Side-chain swaps in a nanobody against a GspG domain protein

The target is a type II secretion system GspG C-terminal domain-containing protein from Pseudoalteromonas luteoviolacea: MITSLFGNQTDKDVSRVLKIAEALAIYHTKPSNNLADLNALKTLTELHPELLNTVPLDKWGSPFEYRYLTHSPLTFMIYSSGSIRQNNTFTFYLFREENNRFIMAKVES

The starting binder is a 122-residue nanobody: QVQLVESGGGLVQAGGSLRLSCAASGRTSDIAAMAWFRRAPGKEREFVAAIFWESGSTYYTDSVKGRFTISRDHAKNTVSLQMNSLRPEDTAVYYCAALIGLESRAALYYSWGQGTRVTVSA

Here is the predicted structure of the unmutated complex.
């Protein structure tokens, strides 16, 4: 099994997704900031370049996308638009807030 | 595991200044950002300031903007909060927090210090 070699090649998308989630986590800490009202990552970069100065690109060179899902528990996803175009698969990273942390799950369909 | 130790709290008159410090130890290479939160008596913990560890970009809650400055020292793994023009409403226990990003485990979480008390008298 060569899962570690393929895992290394795909780990860069996880790293970029984590940078987005880090920015969203800090954004979320301020009561006036509402993740549900944040419709696009580009909006975050325009309003708060100090949190995220550019939208990271997926491994196909397309920007990651963001979608708010639920408030309680807080849930959102970050997804790869390039995976749809280039691989005909929907790859997304689901984040759910539990207590003092965000739990991430990678989903491919 | 990241351990955080705050220092620098105390009693100060309104208009005065204090500098808080937070030293990080343990697996500090996973720190994405350092932050200060505070809890006033009878209130919930609220965000004060954050600094991204790699870029040095800073982010502040509105009520402290222009009065408080967060800074980092990469070599010492410390974050500081310079608090100027202090007001009685700044009275709180101030907590250092580290936002930890673990790529290998796909996890993102805060590690917390024990807190340091700041009292601002009228």
């Amino acid at each position: 099994m060569i899962t570690s070699l393929f895992g290394n090649q795909t780990d860069k998308d996880v790293s970029r997704v984590l940078k987005i989630a880090e920015a969203l986590a800090i954004y979320h800490t301020k009561p006036s900031n509402n993740l549900a009202d944040l419709n696009a990552l580009k909006t975050l970069t325009e309003l708060h370049p100090e949190l995220l100065n550019t939208v990271p690109l997926d491994k196909w060179g397309s920007p990651f996308e963001y979608r708010y899902l639920t408030h309680s528990p807080l849930t959102f996803m970050i997804y790869s638009s390039g995976s749809i175009r280039q691989n005909n698969t929907f790859t997304f990273y689901l984040f759910r807030e539990e207590n003092n942390r965000f739990i991430m799950a990678k989903v491919e369909s | 595991q990241v351990q955080l130790v705050e220092s620098g709290g105390g009693l100060v008159q309104a208009g005065g200044s204090l500098r808080l410090s937070c030293a990080a130890s343990g697996r500090t290479s996973d720190i994405a950002a350092m932050a200060w939160f505070r809890r006033a008596p009878g209130k919930e913990r609220e965000f004060v300031a954050a600094i991204f560890w790699e870029s040095g970009s800073t982010y502040y809650t509105d009520s402290v903007k222009g009065r408080f400055t967060i800074s980092r020292d990469h070599a010492k793994n410390t974050v500081s909060l310079q608090m100027n023009s202090l007001r009685p409403e700044d009275t709180a226990v101030y907590y250092c927090a580290a936002l930890i990003g673990l790529e290998s485990r796909a996890a993102l979480y805060y590690s917390w210090g024990q807190g340091t008390r700041v009292t601002v008298s009228a």

The site is a largely helical stretch of the target from V14 to K30, flanked by a loop carrying H48, E50 and L51 and by a strand from R101 to M104. The binder's CDR2 faces the helix and loop, while CDR3 spans the helix and strand. Numbering is sequential along each chain, with no antibody scheme. All structures and binding outcomes here are computational estimates, and none has been measured. Each variant is built on the best design so far, called the parent.

1. F to Y at position 52 alters a CDR2 ring that rests against target I26 and L51. The swap is predicted to compromise affinity severely. The variant has no reliable pose, but the only addition is a hydroxyl, which may be costly to bury between aliphatic side chains.

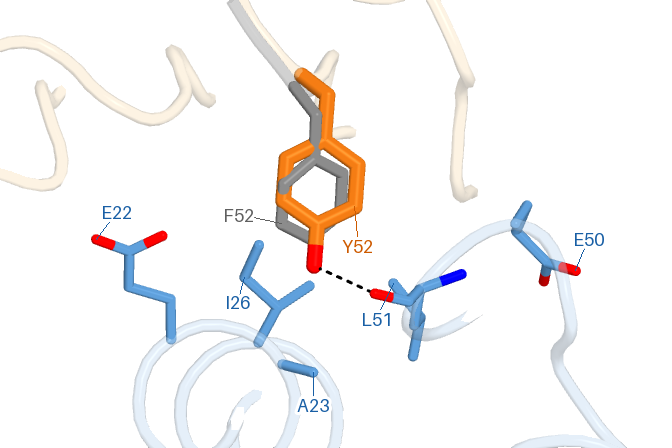
F to Y at position 52, with the old side chain gray, the new one orange and target residues, including I26 and L51, blue. In every panel, a dashed line is a polar contact in that particular model; the description keeps to bonds found in a majority of the models.

2. Y to I at position 59 replaces a CDR2 tyrosine that contacts target I26, K30, H48, E50 and L51 and hydrogen-bonds to N33. With this swap, the binder is expected to bind far less tightly. Its new contacts are uncertain, though isoleucine probably cannot cover the same surface and has no hydroxyl to offer N33.

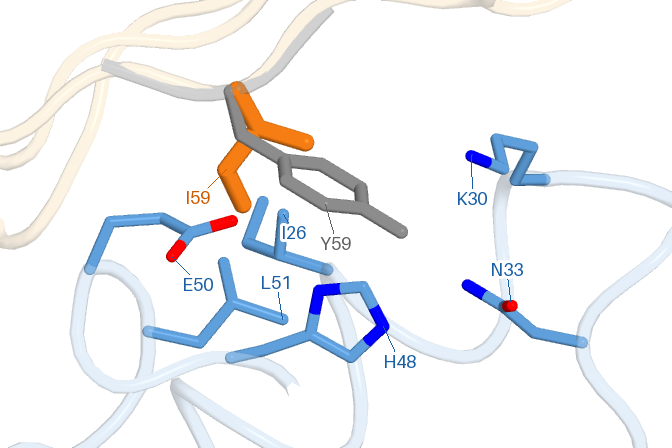
Y to I at position 59, laid onto the parent's pose, near target I26, K30, N33 and H48.

3. A to V at position 106 enlarges a CDR3 side chain that sits against target M104. This variant is predicted to bind much less tightly than the parent. No dependable pose emerges, but there may be too little room here for a branched side chain.

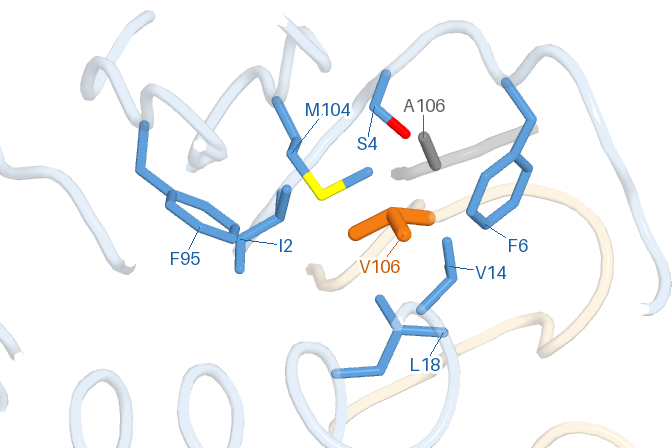
A to V at position 106, with target F6, V14, L18 and M104.

4. G to Q at position 101 adds a long polar side chain where CDR3 only grazes target E22. If it is built in, the target is expected to find the binder a far looser partner. The placement is unresolved; glutamine may be too long for the space beside the helix.

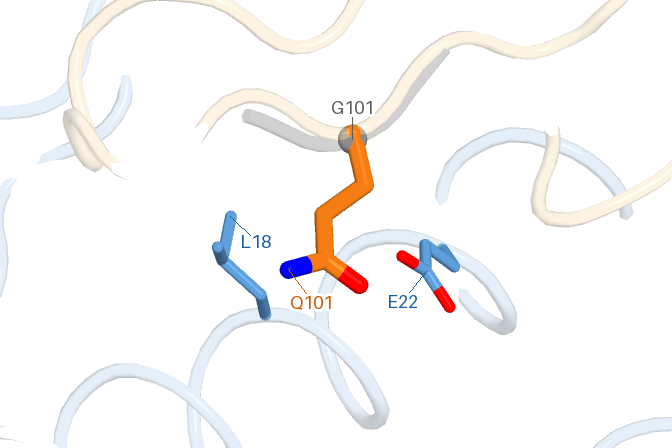
G to Q at position 101, overlaid on the parent's pose beside target L18 and E22.

5. T to Y at position 58 comes with Y to R at position 110. In the parent, T58 brushes target E50, and the Y110 backbone hydrogen-bonds to that of target N100. The binder bearing both falls far below the parent in predicted binding. With no trustworthy pose and neither swap tested alone, the loss cannot be assigned to either.

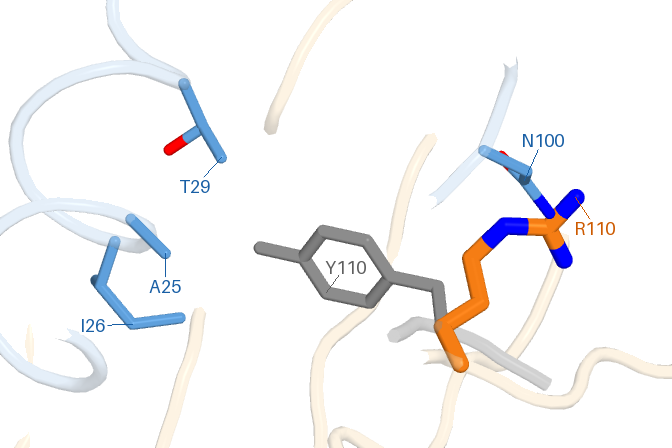
Y to R at position 110, laid onto the parent's pose, with target A25, I26, T29 and N100.

6. S to I at position 57 is paired with Y to N at position 59. Binder S57 lies against target E50, while Y59 bridges the helix and loop. The pair is predicted to cut affinity sharply. The new arrangement is unclear, and losing the ring is a plausible cause, though isoleucine could contribute.

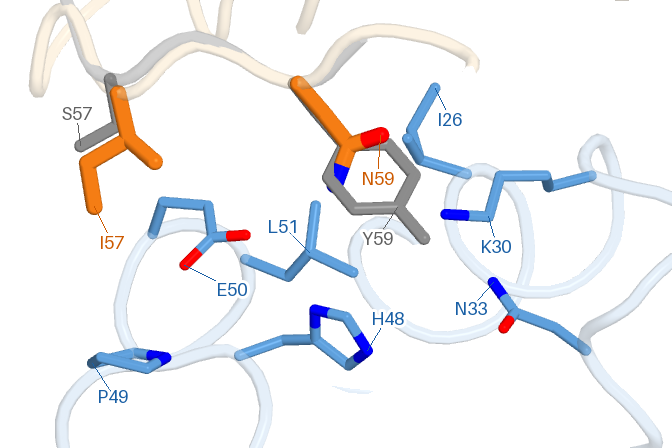
S to I at position 57 and Y to N at position 59, on the parent's pose, near target N33, H48 and E50.

7. G to T at position 101 puts a short, hydroxyl-bearing side chain in place of the glycine that skims target E22. With threonine, the binder is expected to bind more tightly, and this becomes the parent. T101 nestles against target L18 and hydrogen-bonds to E22. Unlike glutamine, it seems compact enough to fit while serving both a nonpolar and an acidic neighbour.

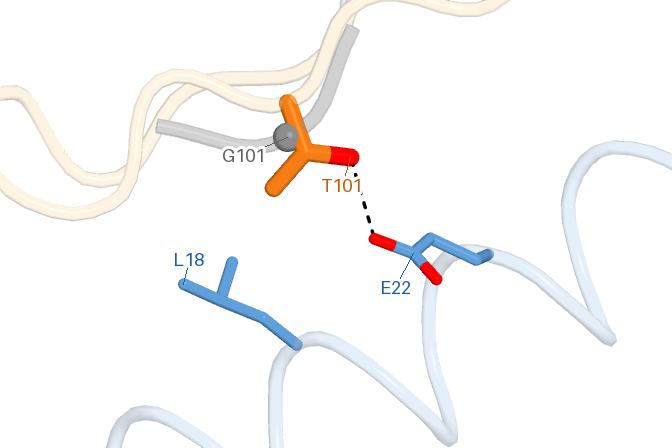
G to T at position 101, with target L18 and E22.

8. L to F at position 99 changes a CDR3 leucine lying across target E22, A25 and I26. The variant is modelled as binding far less tightly than the parent. It settles into no convincing pose, perhaps because a rigid ring cannot follow the helix surface as leucine does.

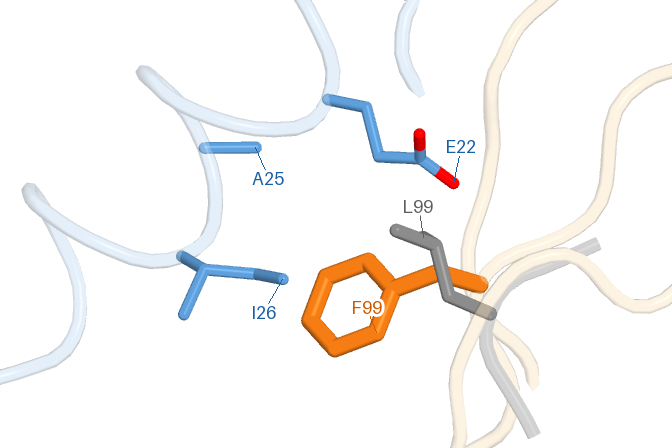
L to F at position 99, with target E22, A25 and I26.

9. R to W at position 105 trades charge for a large aromatic group at a CDR3 residue with no consistent target contact. The target is predicted to find this binder a much looser partner. The pose is uncertain, and the parent's contacts do not explain the loss.

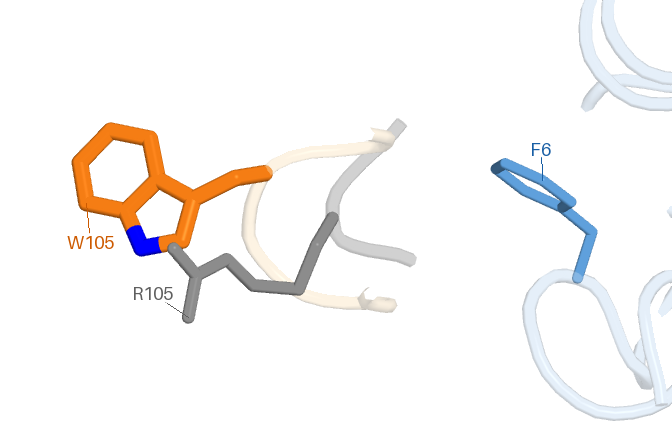
R to W at position 105, with target F6.

10. A to Y at position 106 replaces an alanine that, in the current parent, both touches target M104 and shares a backbone hydrogen bond with it. The binder bearing tyrosine is computed to underperform the parent by a wide margin. No reliable contacts emerge, but as with valine, extra bulk may keep CDR3 off the strand.

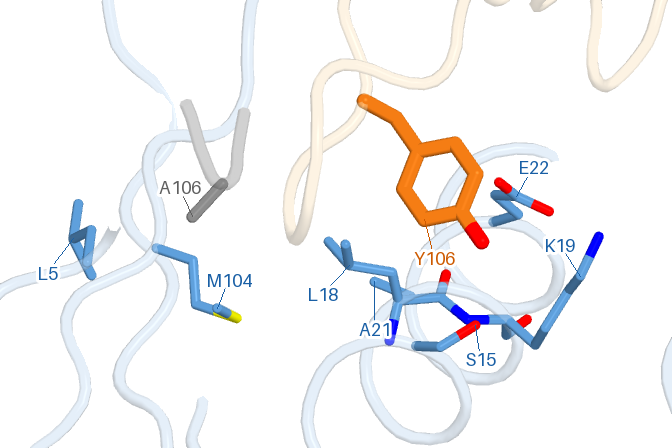
A to Y at position 106, overlaid on the parent's pose, with target L18, E22 and M104.

11. A to M at position 33 accompanies L to I at position 108. Binder A33, in CDR1, only just reaches target I26; L108 contacts target A21 and F102 and hydrogen-bonds to F102 backbone to backbone. Together the swaps are predicted to lower affinity. Without a firm pose, crowding by methionine cannot be told apart from an effect of isoleucine's branching.

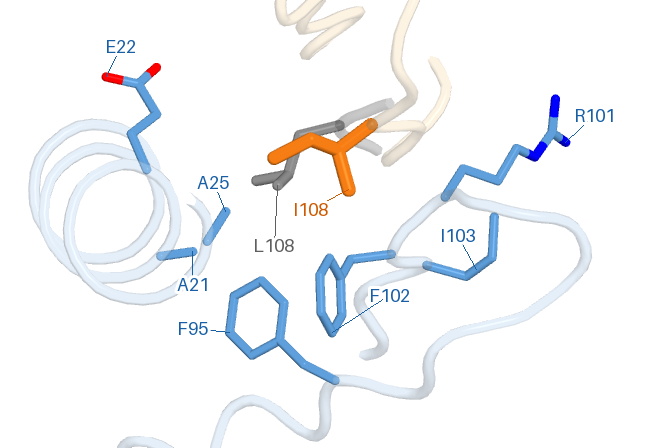
L to I at position 108, laid onto the parent's pose, with target A21, E22 and F102.

12. A to G at position 106 removes the methyl group that touches target M104. With glycine, the binder is expected to bind more tightly, and the swap is carried forward. G106 gives up the packing but keeps the backbone hydrogen bond to M104. Given the valine and tyrosine results, an unhindered backbone approach probably matters more here than side-chain contact.

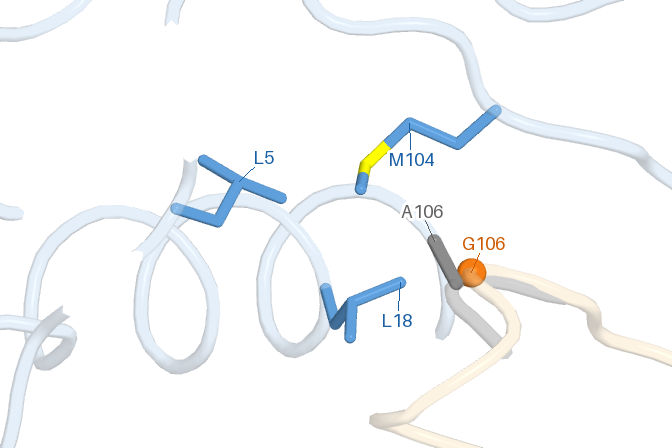
A to G at position 106, with target L5, L18 and M104.

13. S to I at position 57 is combined with Y to M at position 59, changing the serine beside target E50 and the tyrosine that reaches target N33. This variant is predicted to bind far less tightly than the parent. Its geometry is unresolved. Methionine is hydrophobic but lacks the flat ring and hydroxyl, which may matter, although the two swaps are not separated.

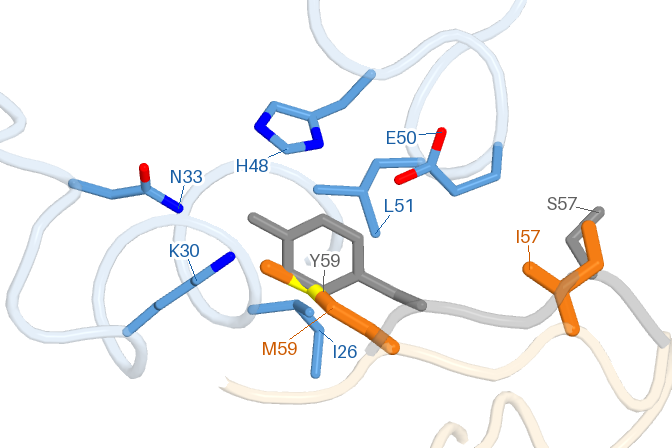
S to I at position 57 and Y to M at position 59, with target I26, N33, E50 and L51.

14. Y to N at position 59, on its own, shortens the residue spanning target I26, K30, N33, H48, E50 and L51. The target is expected to find this a far looser partner. No clear pose results, but the swap is enough for a large loss with S57 intact. A small polar group apparently cannot stand in for tyrosine.

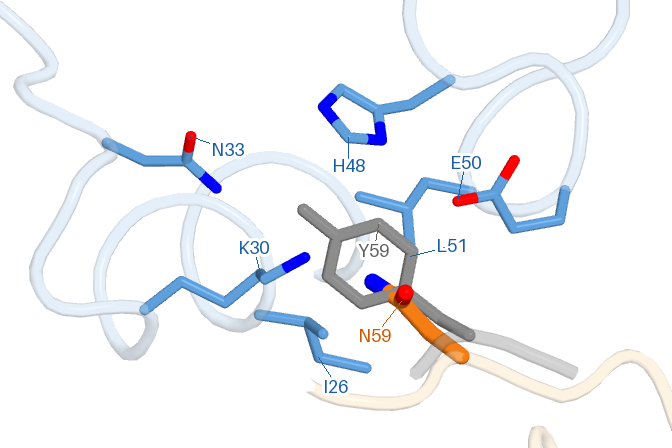
Y to N at position 59, with target I26, K30, N33 and H48.

15. Y to E at position 110 puts an acid where the current parent's tyrosine makes only glancing contact with target A25, I26, T29 and N100. The binder bearing glutamate trails the parent badly in predicted binding. Its placement is uncertain, but a charge would plausibly be unwelcome beside this mostly nonpolar patch of helix.

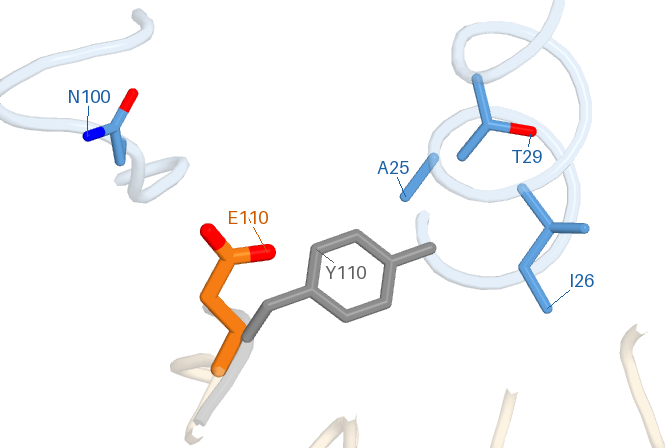
Y to E at position 110, on the parent's pose, with target A25, I26, T29 and N100.

16. L to I at position 108 is joined by Y to F at position 110. Binder L108 rests on target A21, E22 and F102, while Y110 only skims its neighbours. The pair is predicted to boost affinity, and both swaps enter the parent. I108 contacts target L18, A21 and E22, keeping the backbone hydrogen bond to F102, and F110 settles onto I26 and T29. A closer hydrophobic fit along the helix is the likely reason, though neither swap can take the credit alone.

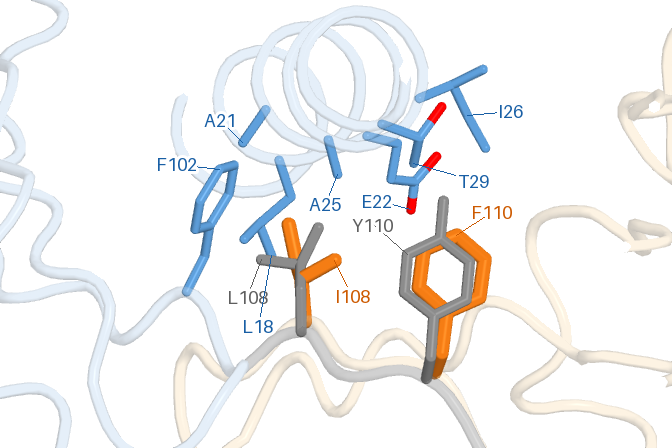
L to I at position 108 and Y to F at position 110, with target L18, A21, I26, T29 and F102.

17. G to Y at position 106 adds a ring to the residue whose backbone hydrogen-bonds with target M104. With tyrosine, the binder is expected to bind far less tightly. Y106 keeps that bond, contacts target F6, V14 and M104, and hydrogen-bonds to the F6 backbone, but binder I108 loses its contact with target E22. Making room for the ring may shift CDR3 at a cost the added contacts do not repay.

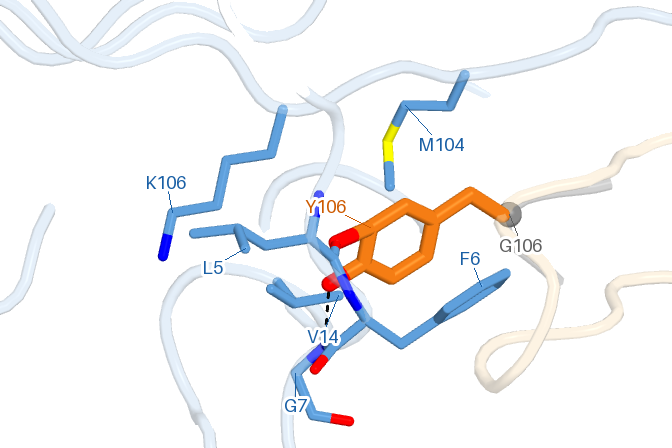
G to Y at position 106, with target F6, V14 and M104.

The best design overall is variant 16, which carries T101, G106, I108 and F110 and is predicted to bind far better than the start: QVQLVESGGGLVQAGGSLRLSCAASGRTSDIAAMAWFRRAPGKEREFVAAIFWESGSTYYTDSVKGRFTISRDHAKNTVSLQMNSLRPEDTAVYYCAALITLESRGAIYFSWGQGTRVTVSA

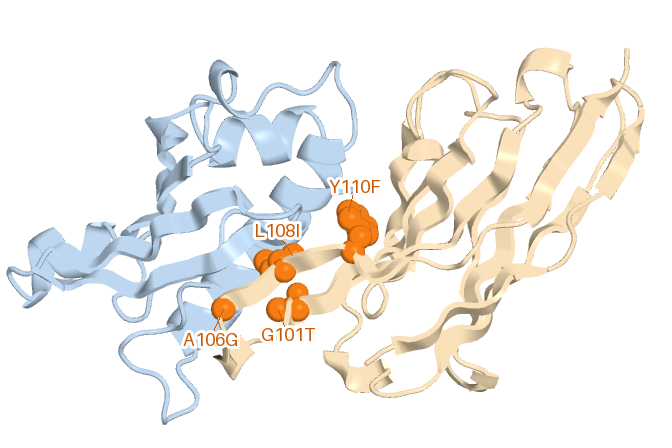
The final complex, with the target pale blue, the binder pale orange and the side chains that differ from the start as orange spheres.

So what does this target want? Around its I26 and the neighbouring loop, the predictions favor the binder's aromatic F52 and Y59, with the tyrosine also hydrogen-bonding to target N33. Framework residues F37 and F47 cover target T29, and binder D62 forms a salt bridge with target K30, though no variant tests these.

In CDR3, they favor leucine at 99 against the helix, a compact threonine at 101 to meet target L18 and E22, and glycine at 106 beside the strand. I108 and F110, favored as a pair, supply nonpolar contact along the helix, while the backbones of G106 and I108 hydrogen-bond to target M104 and F102.

The predictions argue against a hydroxyl on the ring at 52, replacing Y59, a ring at 99, glutamine at 101, tryptophan at 105, bulk at 106 and an acid at 110. Added contacts are no guarantee of tighter predicted binding, so check what a larger side chain costs its neighbours.